Researcher: The target is DNA-directed RNA polymerase subunit Rpo11 from a Candidatus Aenigmatarchaeota archaeon: MNVKVLEDKKEKLLLEFEDETETITNLLATQIWNEKGEAAAVRDHPFIENPKLVVIGRNPKRLLTKASTALEEQCDEFKEKFRRALEK

The starting nanobody, numbered sequentially like the target, is: QVQLQESGGGLVQPGGSLRLSCAASGTGSLSLIVGWYRQAPGKERELVASINNLGQTNYAESVEGRFTISRDNVKNTLYLQMNSLKPEDTAMYYCRDLMTESWGQGTQVTVSS

Modeller: None of these binders has been made or tested; the structures and binding effects are all predictions.

Researcher: Does the I33K, N53A variant bind less or more avidly than the starting nanobody?

Modeller: Far less avidly, by prediction. Binder Ile33 in CDR1 rests against target Trp33, Glu38, Ala39 and Ala40, while binder Asn53 in CDR2 only grazes the surface. The variant cannot be placed reliably. Lysine may be unwelcome in that snug site, but the mutations are not separated.

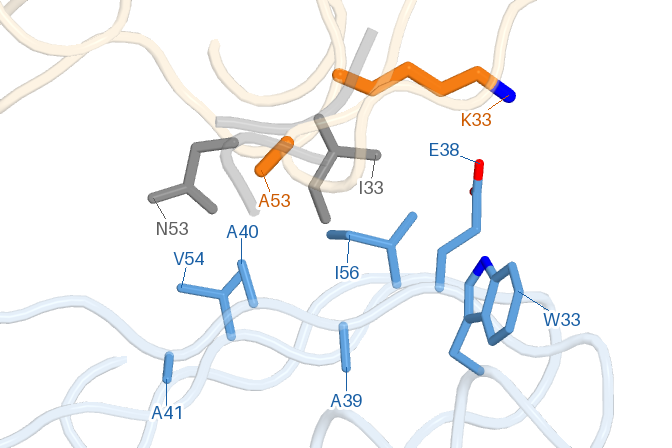
I33K and N53A near target Trp33 and Glu38 to Ala41, with old side chains gray, new ones orange and target residues blue. In every panel, a dashed line is a polar contact in that particular model; a bond that most other predictions lack is treated as absent in the text.

Researcher: Would I33L lose grip on the target?

Modeller: Yes, its predicted grip loosens, and no dependable binding position emerges. Leucine is similarly hydrophobic but branches differently, suggesting that this site needs isoleucine's shape.

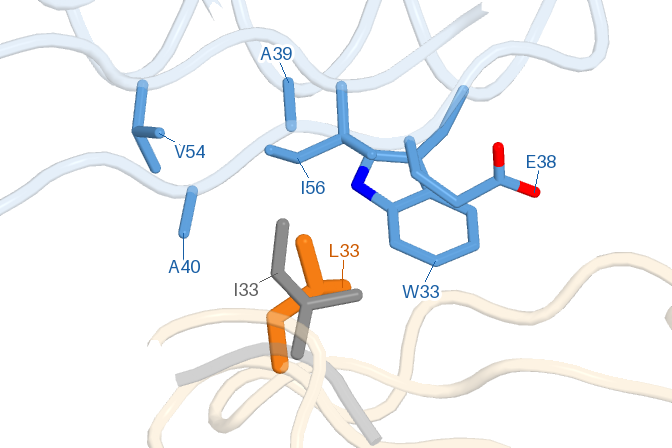
I33L beside target Trp33, Glu38, Ala39 and Ala40.

Researcher: Verdict on L98W?

Modeller: Detrimental, as modelled. Binder Leu98 in CDR3 lightly brushes target Glu38 and Ile56. Tryptophan may be too bulky there, though the variant's placement is too uncertain to show a clash.

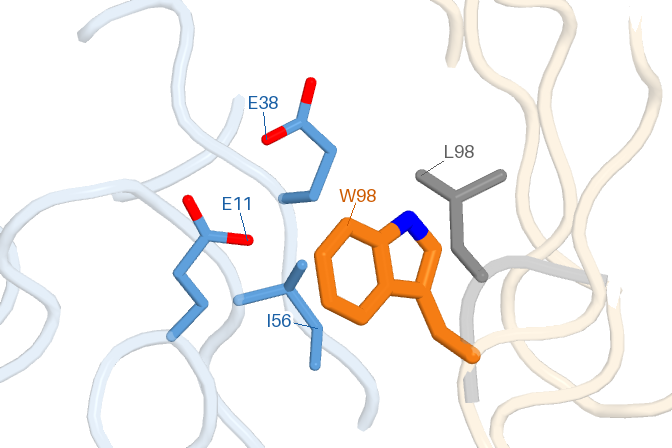
L98W near target Glu11, Glu38 and Ile56.

Researcher: Does L32M with L98H bind less or more avidly?

Modeller: Less avidly, the predictions say. In CDR1, binder Met32 keeps leucine's contact with target Val42 and adds Ala40. Binder His98 gains a hydrogen bond to target Glu38, while binder Asn58 loses its own. These contacts do not clearly explain the decline.

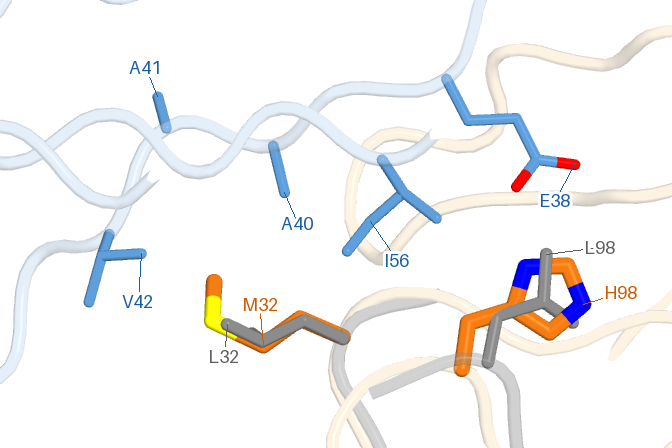
L32M and L98H with target Glu38, Ala40, Val42 and Ile56.

Researcher: If N58S were made, would it lose grip?

Modeller: Yes, a looser grip is expected. Binder Asn58 in CDR2 lies against target Trp33 and Lys36, hydrogen bonding to Glu38 and the backbone of Lys36 and Gly37. Serine keeps only the tryptophan contact, probably because it is too short to reach the rest.

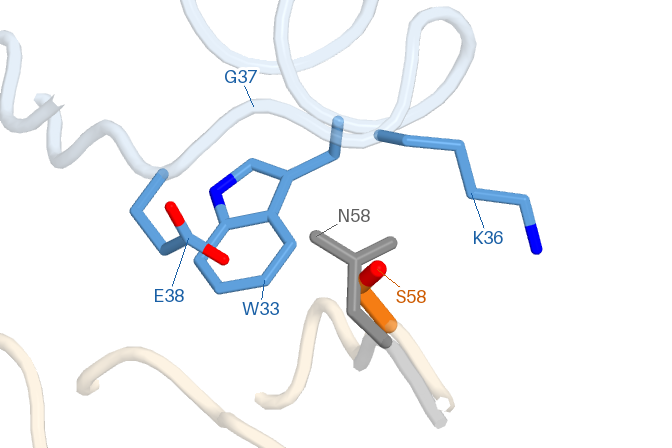
N58S beside target Trp33, Lys36, Gly37 and Glu38.

Researcher: Verdict on T57M with N58F?

Modeller: Strongly detrimental in the predictions, with no trustworthy pose. Binder Thr57 only skims target Trp33. Phenylalanine cannot make the side-chain hydrogen bonds of binder Asn58, a plausible cause, although methionine could contribute.

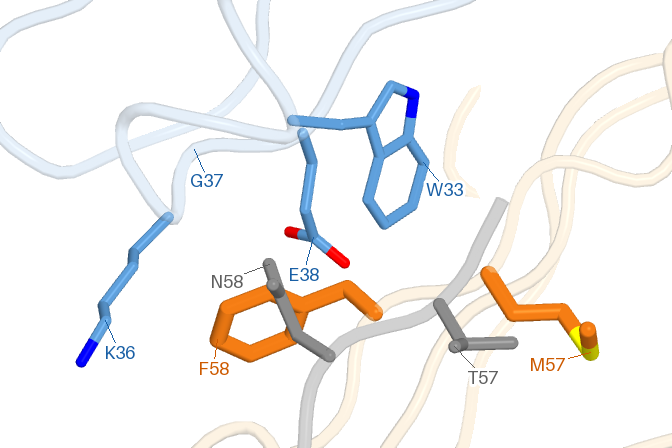
T57M and N58F near target Trp33, Lys36, Gly37 and Glu38.

Researcher: Does T57V bind less or more avidly?

Modeller: About equally, as computed. Valine skims target Trp33 as threonine does, so the hydroxyl seems dispensable. Contacts gained elsewhere bring no clear benefit, and the starting design remains the parent.

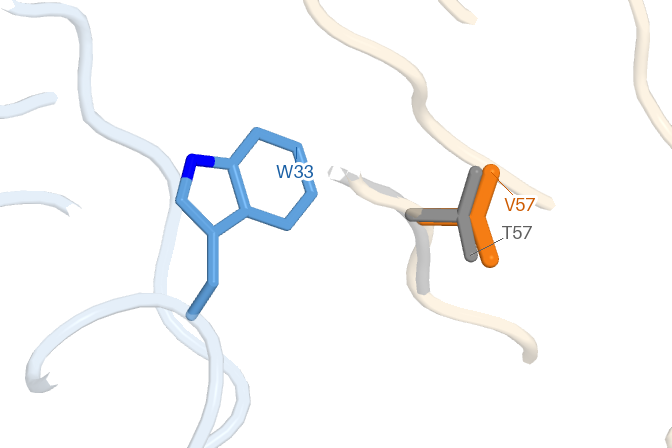
T57V beside target Trp33.

Researcher: Would L32Y lose grip?

Modeller: No, its predicted grip tightens. Binder Tyr32 retains the contact with target Val42, adds Ala40 and hydrogen bonds to Asp44. Its ring apparently covers the nonpolar patch while its hydroxyl reaches the acid. Binder Met99 also gains a backbone hydrogen bond to target Lys12. This variant becomes the parent.

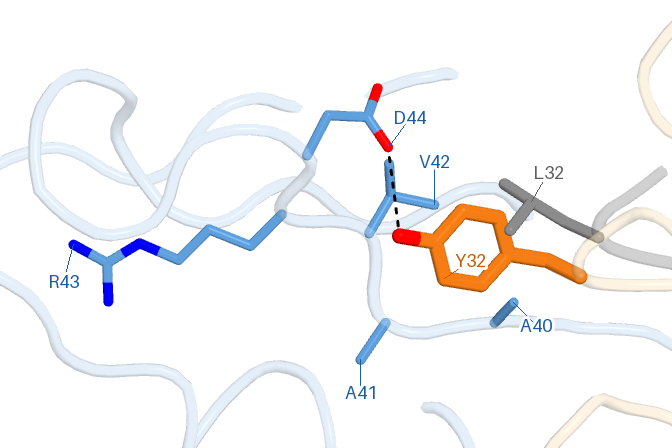
L32Y with target Ala40, Val42 and Asp44.

Researcher: Verdict on Y32W with S50W?

Modeller: Predicted to be very detrimental. In the parent, binder Ser50 in CDR2 nestles against target Trp33 and hydrogen bonds to Glu38. Both mutations trade a bonding hydroxyl for more bulk, which may crowd the interface, but there is no reliable pose to check.

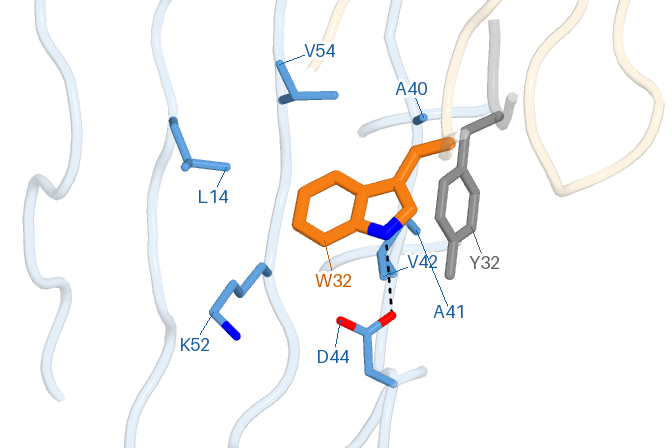
Y32W near target Ala40, Val42 and Asp44.

Researcher: Does L98R bind less or more avidly than the parent?

Modeller: About as avidly, by prediction. Binder Leu98 now sits against target Glu38 and Ile56. Arginine keeps the latter contact and forms a salt bridge with the former, but binder Asn58 loses its bond to that glutamate and binder Ile33 leaves target Trp33. Gains and losses may cancel, and leucine stays.

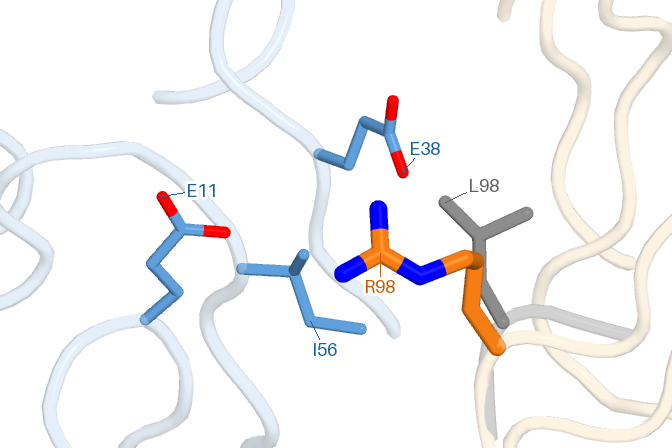
L98R near target Glu11, Glu38 and Ile56.

Researcher: Would Q56N with T57S loosen the grip?

Modeller: No, it is expected to tighten, and both mutations carry forward. Binder Asn56 stays against target Trp33 but lacks glutamine's hydrogen bond to target Thr30, while binder Ser57 remains peripheral. Binder Asn58 also loses its bond to target Glu38. The contacts do not explain the gain, but neither bond appears essential.

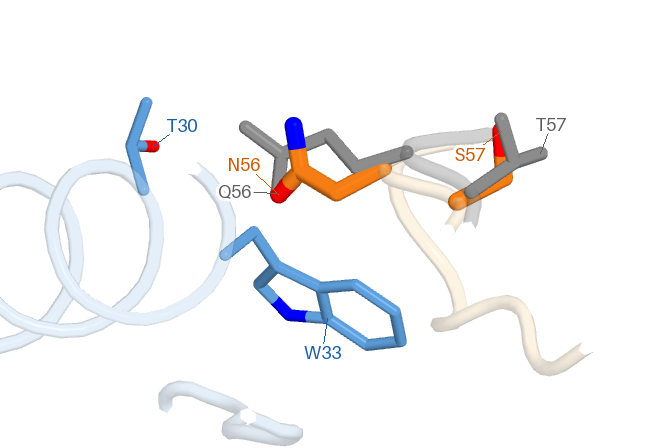
Q56N and T57S beside target Thr30 and Trp33.

Researcher: Verdict on L98M?

Modeller: Neutral, as modelled, so the parent stands. Methionine meets target Glu38 and Ile56 as leucine does, a conservative exchange, although binder Ile33 loses contact with target Trp33.

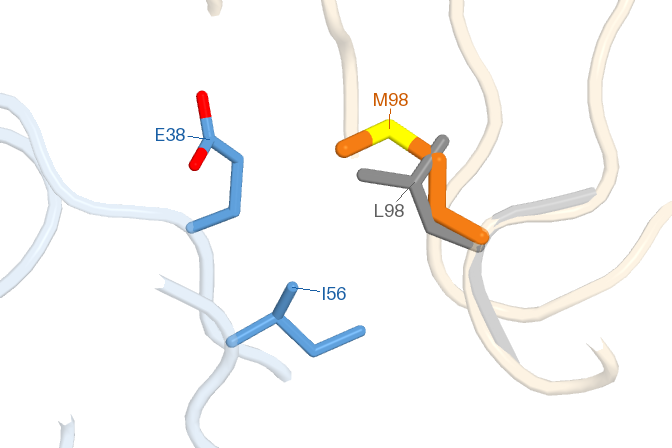
L98M with target Glu38 and Ile56.

Researcher: Does L54T with S57N bind less or more avidly?

Modeller: More avidly in the predictions, making it the parent. In CDR2, binder Leu54 grazes target Asn26, whereas threonine has no consistent partner. Binder Asn57, like serine, only brushes target Trp33. The contacts reveal no cause, and neither mutation can take sole credit.

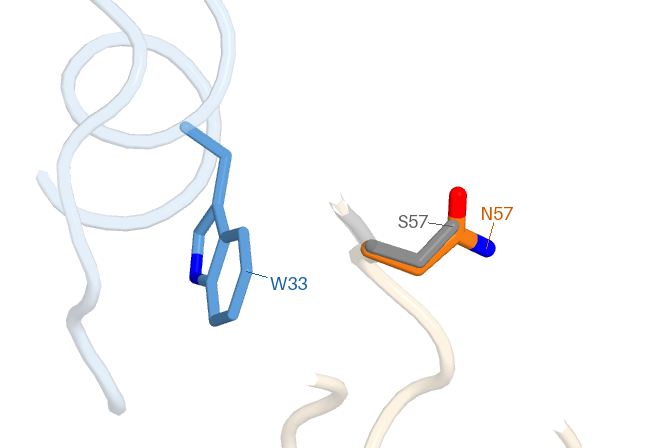
S57N beside target Trp33.

Researcher: Would S50I with M99Y lose grip?

Modeller: Yes, the computed grip loosens. In CDR3, binder Tyr99 keeps methionine's contacts with target Lys12 and Val54 and adds Leu14 and Val42. However, binder Ile50 lacks serine's hydrogen bond to target Glu38, and CDR1 loses packing against target Trp33 and Ala40. Those losses may outweigh the gains, which include a salt bridge from binder Glu101 to target Lys9.

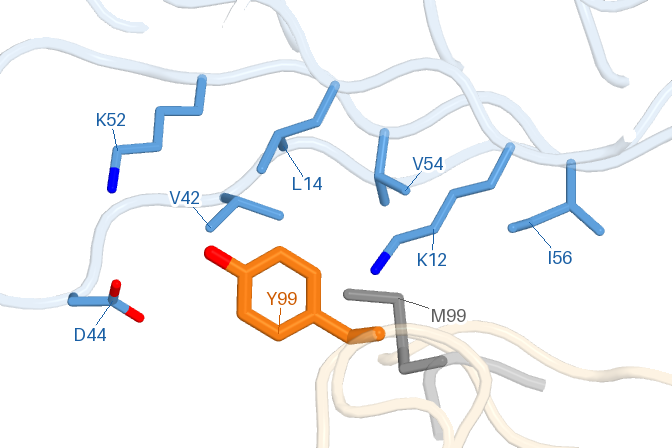
M99Y among target Lys12, Leu14, Val42 and Val54.

Researcher: Verdict on Y32F?

Modeller: Detrimental, by prediction. Binder Phe32 still touches target Val42 but loses Ala40 and the hydrogen bond to Asp44, and binder Leu98 slips off target Ile56. Only the hydroxyl is removed, which suggests that it helps seat the ring.

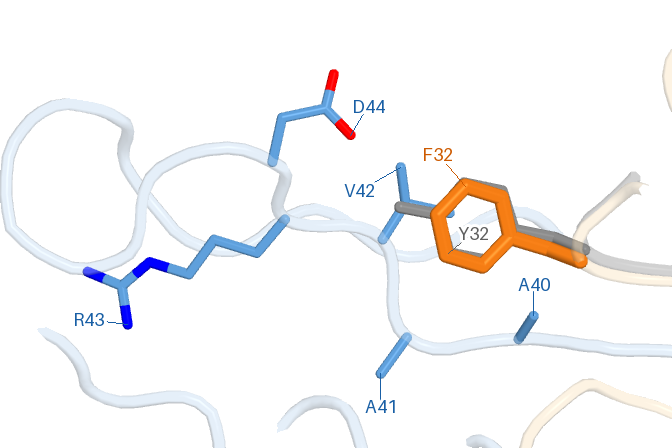
Y32F with target Ala40, Val42 and Asp44.

Researcher: Does N57Y bind less or more avidly?

Modeller: About equally, as predicted, so asparagine stays. Even the large ring merely skims target Trp33, apparently adding no useful packing.

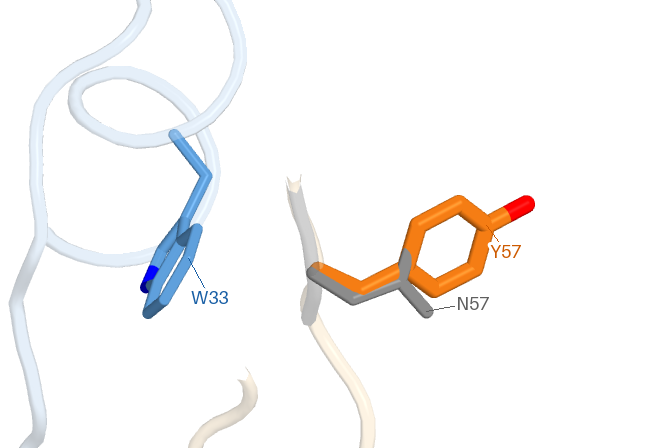
N57Y beside target Trp33.

Researcher: If L98D were made, would it lose grip?

Modeller: No, its modelled grip stays about the same. Binder Asp98 gives up target Ile56 and brings a like charge near Glu38. Elsewhere, binder Asn58 trades a hydrogen bond with target Gly37 for one with Lys36, and binder Met99 loses its backbone bond. The contacts do not readily explain this tolerance, and the parent is kept.

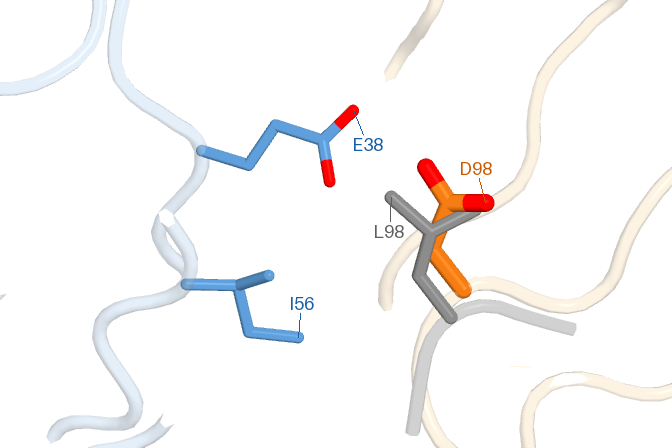
L98D with target Glu38 and Ile56.

Researcher: Verdict on N52T with N58E?

Modeller: Severely detrimental, as computed, with no credible placement. Binder Asn52 and Asn58 both lean on target Trp33 and hydrogen bond to the target backbone, at Ala39 and Gly37 respectively. Threonine may lack the reach, and glutamate's side chain cannot donate a hydrogen bond, but their effects are not separated.

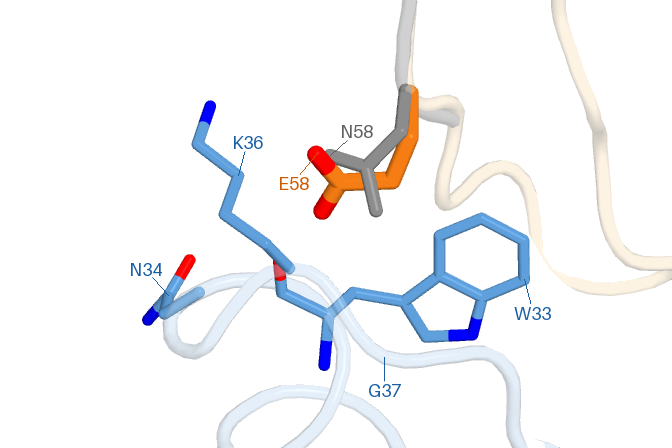
N58E, with the variant laid onto the parent's pose, near target Trp33, Asn34, Lys36 and Gly37.

Researcher: Which design is best overall?

Modeller: The one carrying L32Y, L54T, Q56N and T57N relative to the start. It has a confidently modelled interface and is predicted to bind far better: QVQLQESGGGLVQPGGSLRLSCAASGTGSLSYIVGWYRQAPGKERELVASINNTGNNNYAESVEGRFTISRDNVKNTLYLQMNSLKPEDTAMYYCRDLMTESWGQGTQVTVSS

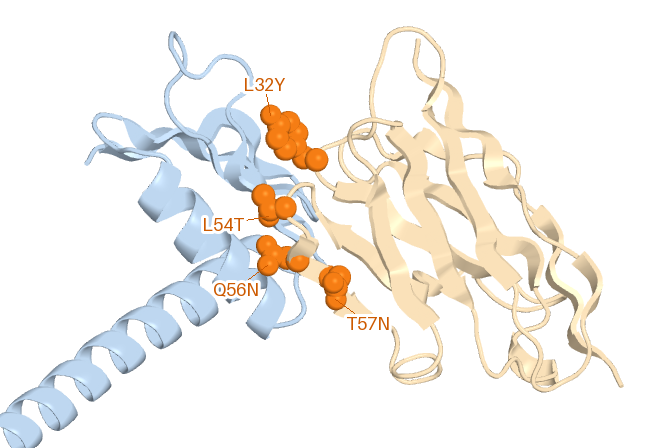
The whole final complex, target pale blue and binder pale orange, with side chains that differ from the start as orange spheres.

Researcher: What does this target want from a binder?

Modeller: The predictions favor a close fit around target Trp33 and the stretch from Lys36 to Asp44. On the binder, that means tyrosine at 32, with a ring for packing and a hydroxyl for target Asp44, and isoleucine's particular shape at 33. They favor compact polar side chains in CDR2, namely Ser50, Asn52, Asn56 and Asn58, though only position 58 is examined alone.

Binder Leu98 and Met99 extend the interface to target Ile56, Val54 and Lys12. Binder position 98 tolerates either charge, and peripheral position 57 accepts varied side chains. The predictions argue against tryptophan at 98, removing the hydroxyl at 32, replacing binder Ile33 or Asn58 and, less certainly, adding bulk at 50. Extra contacts alone do not ensure better predicted binding.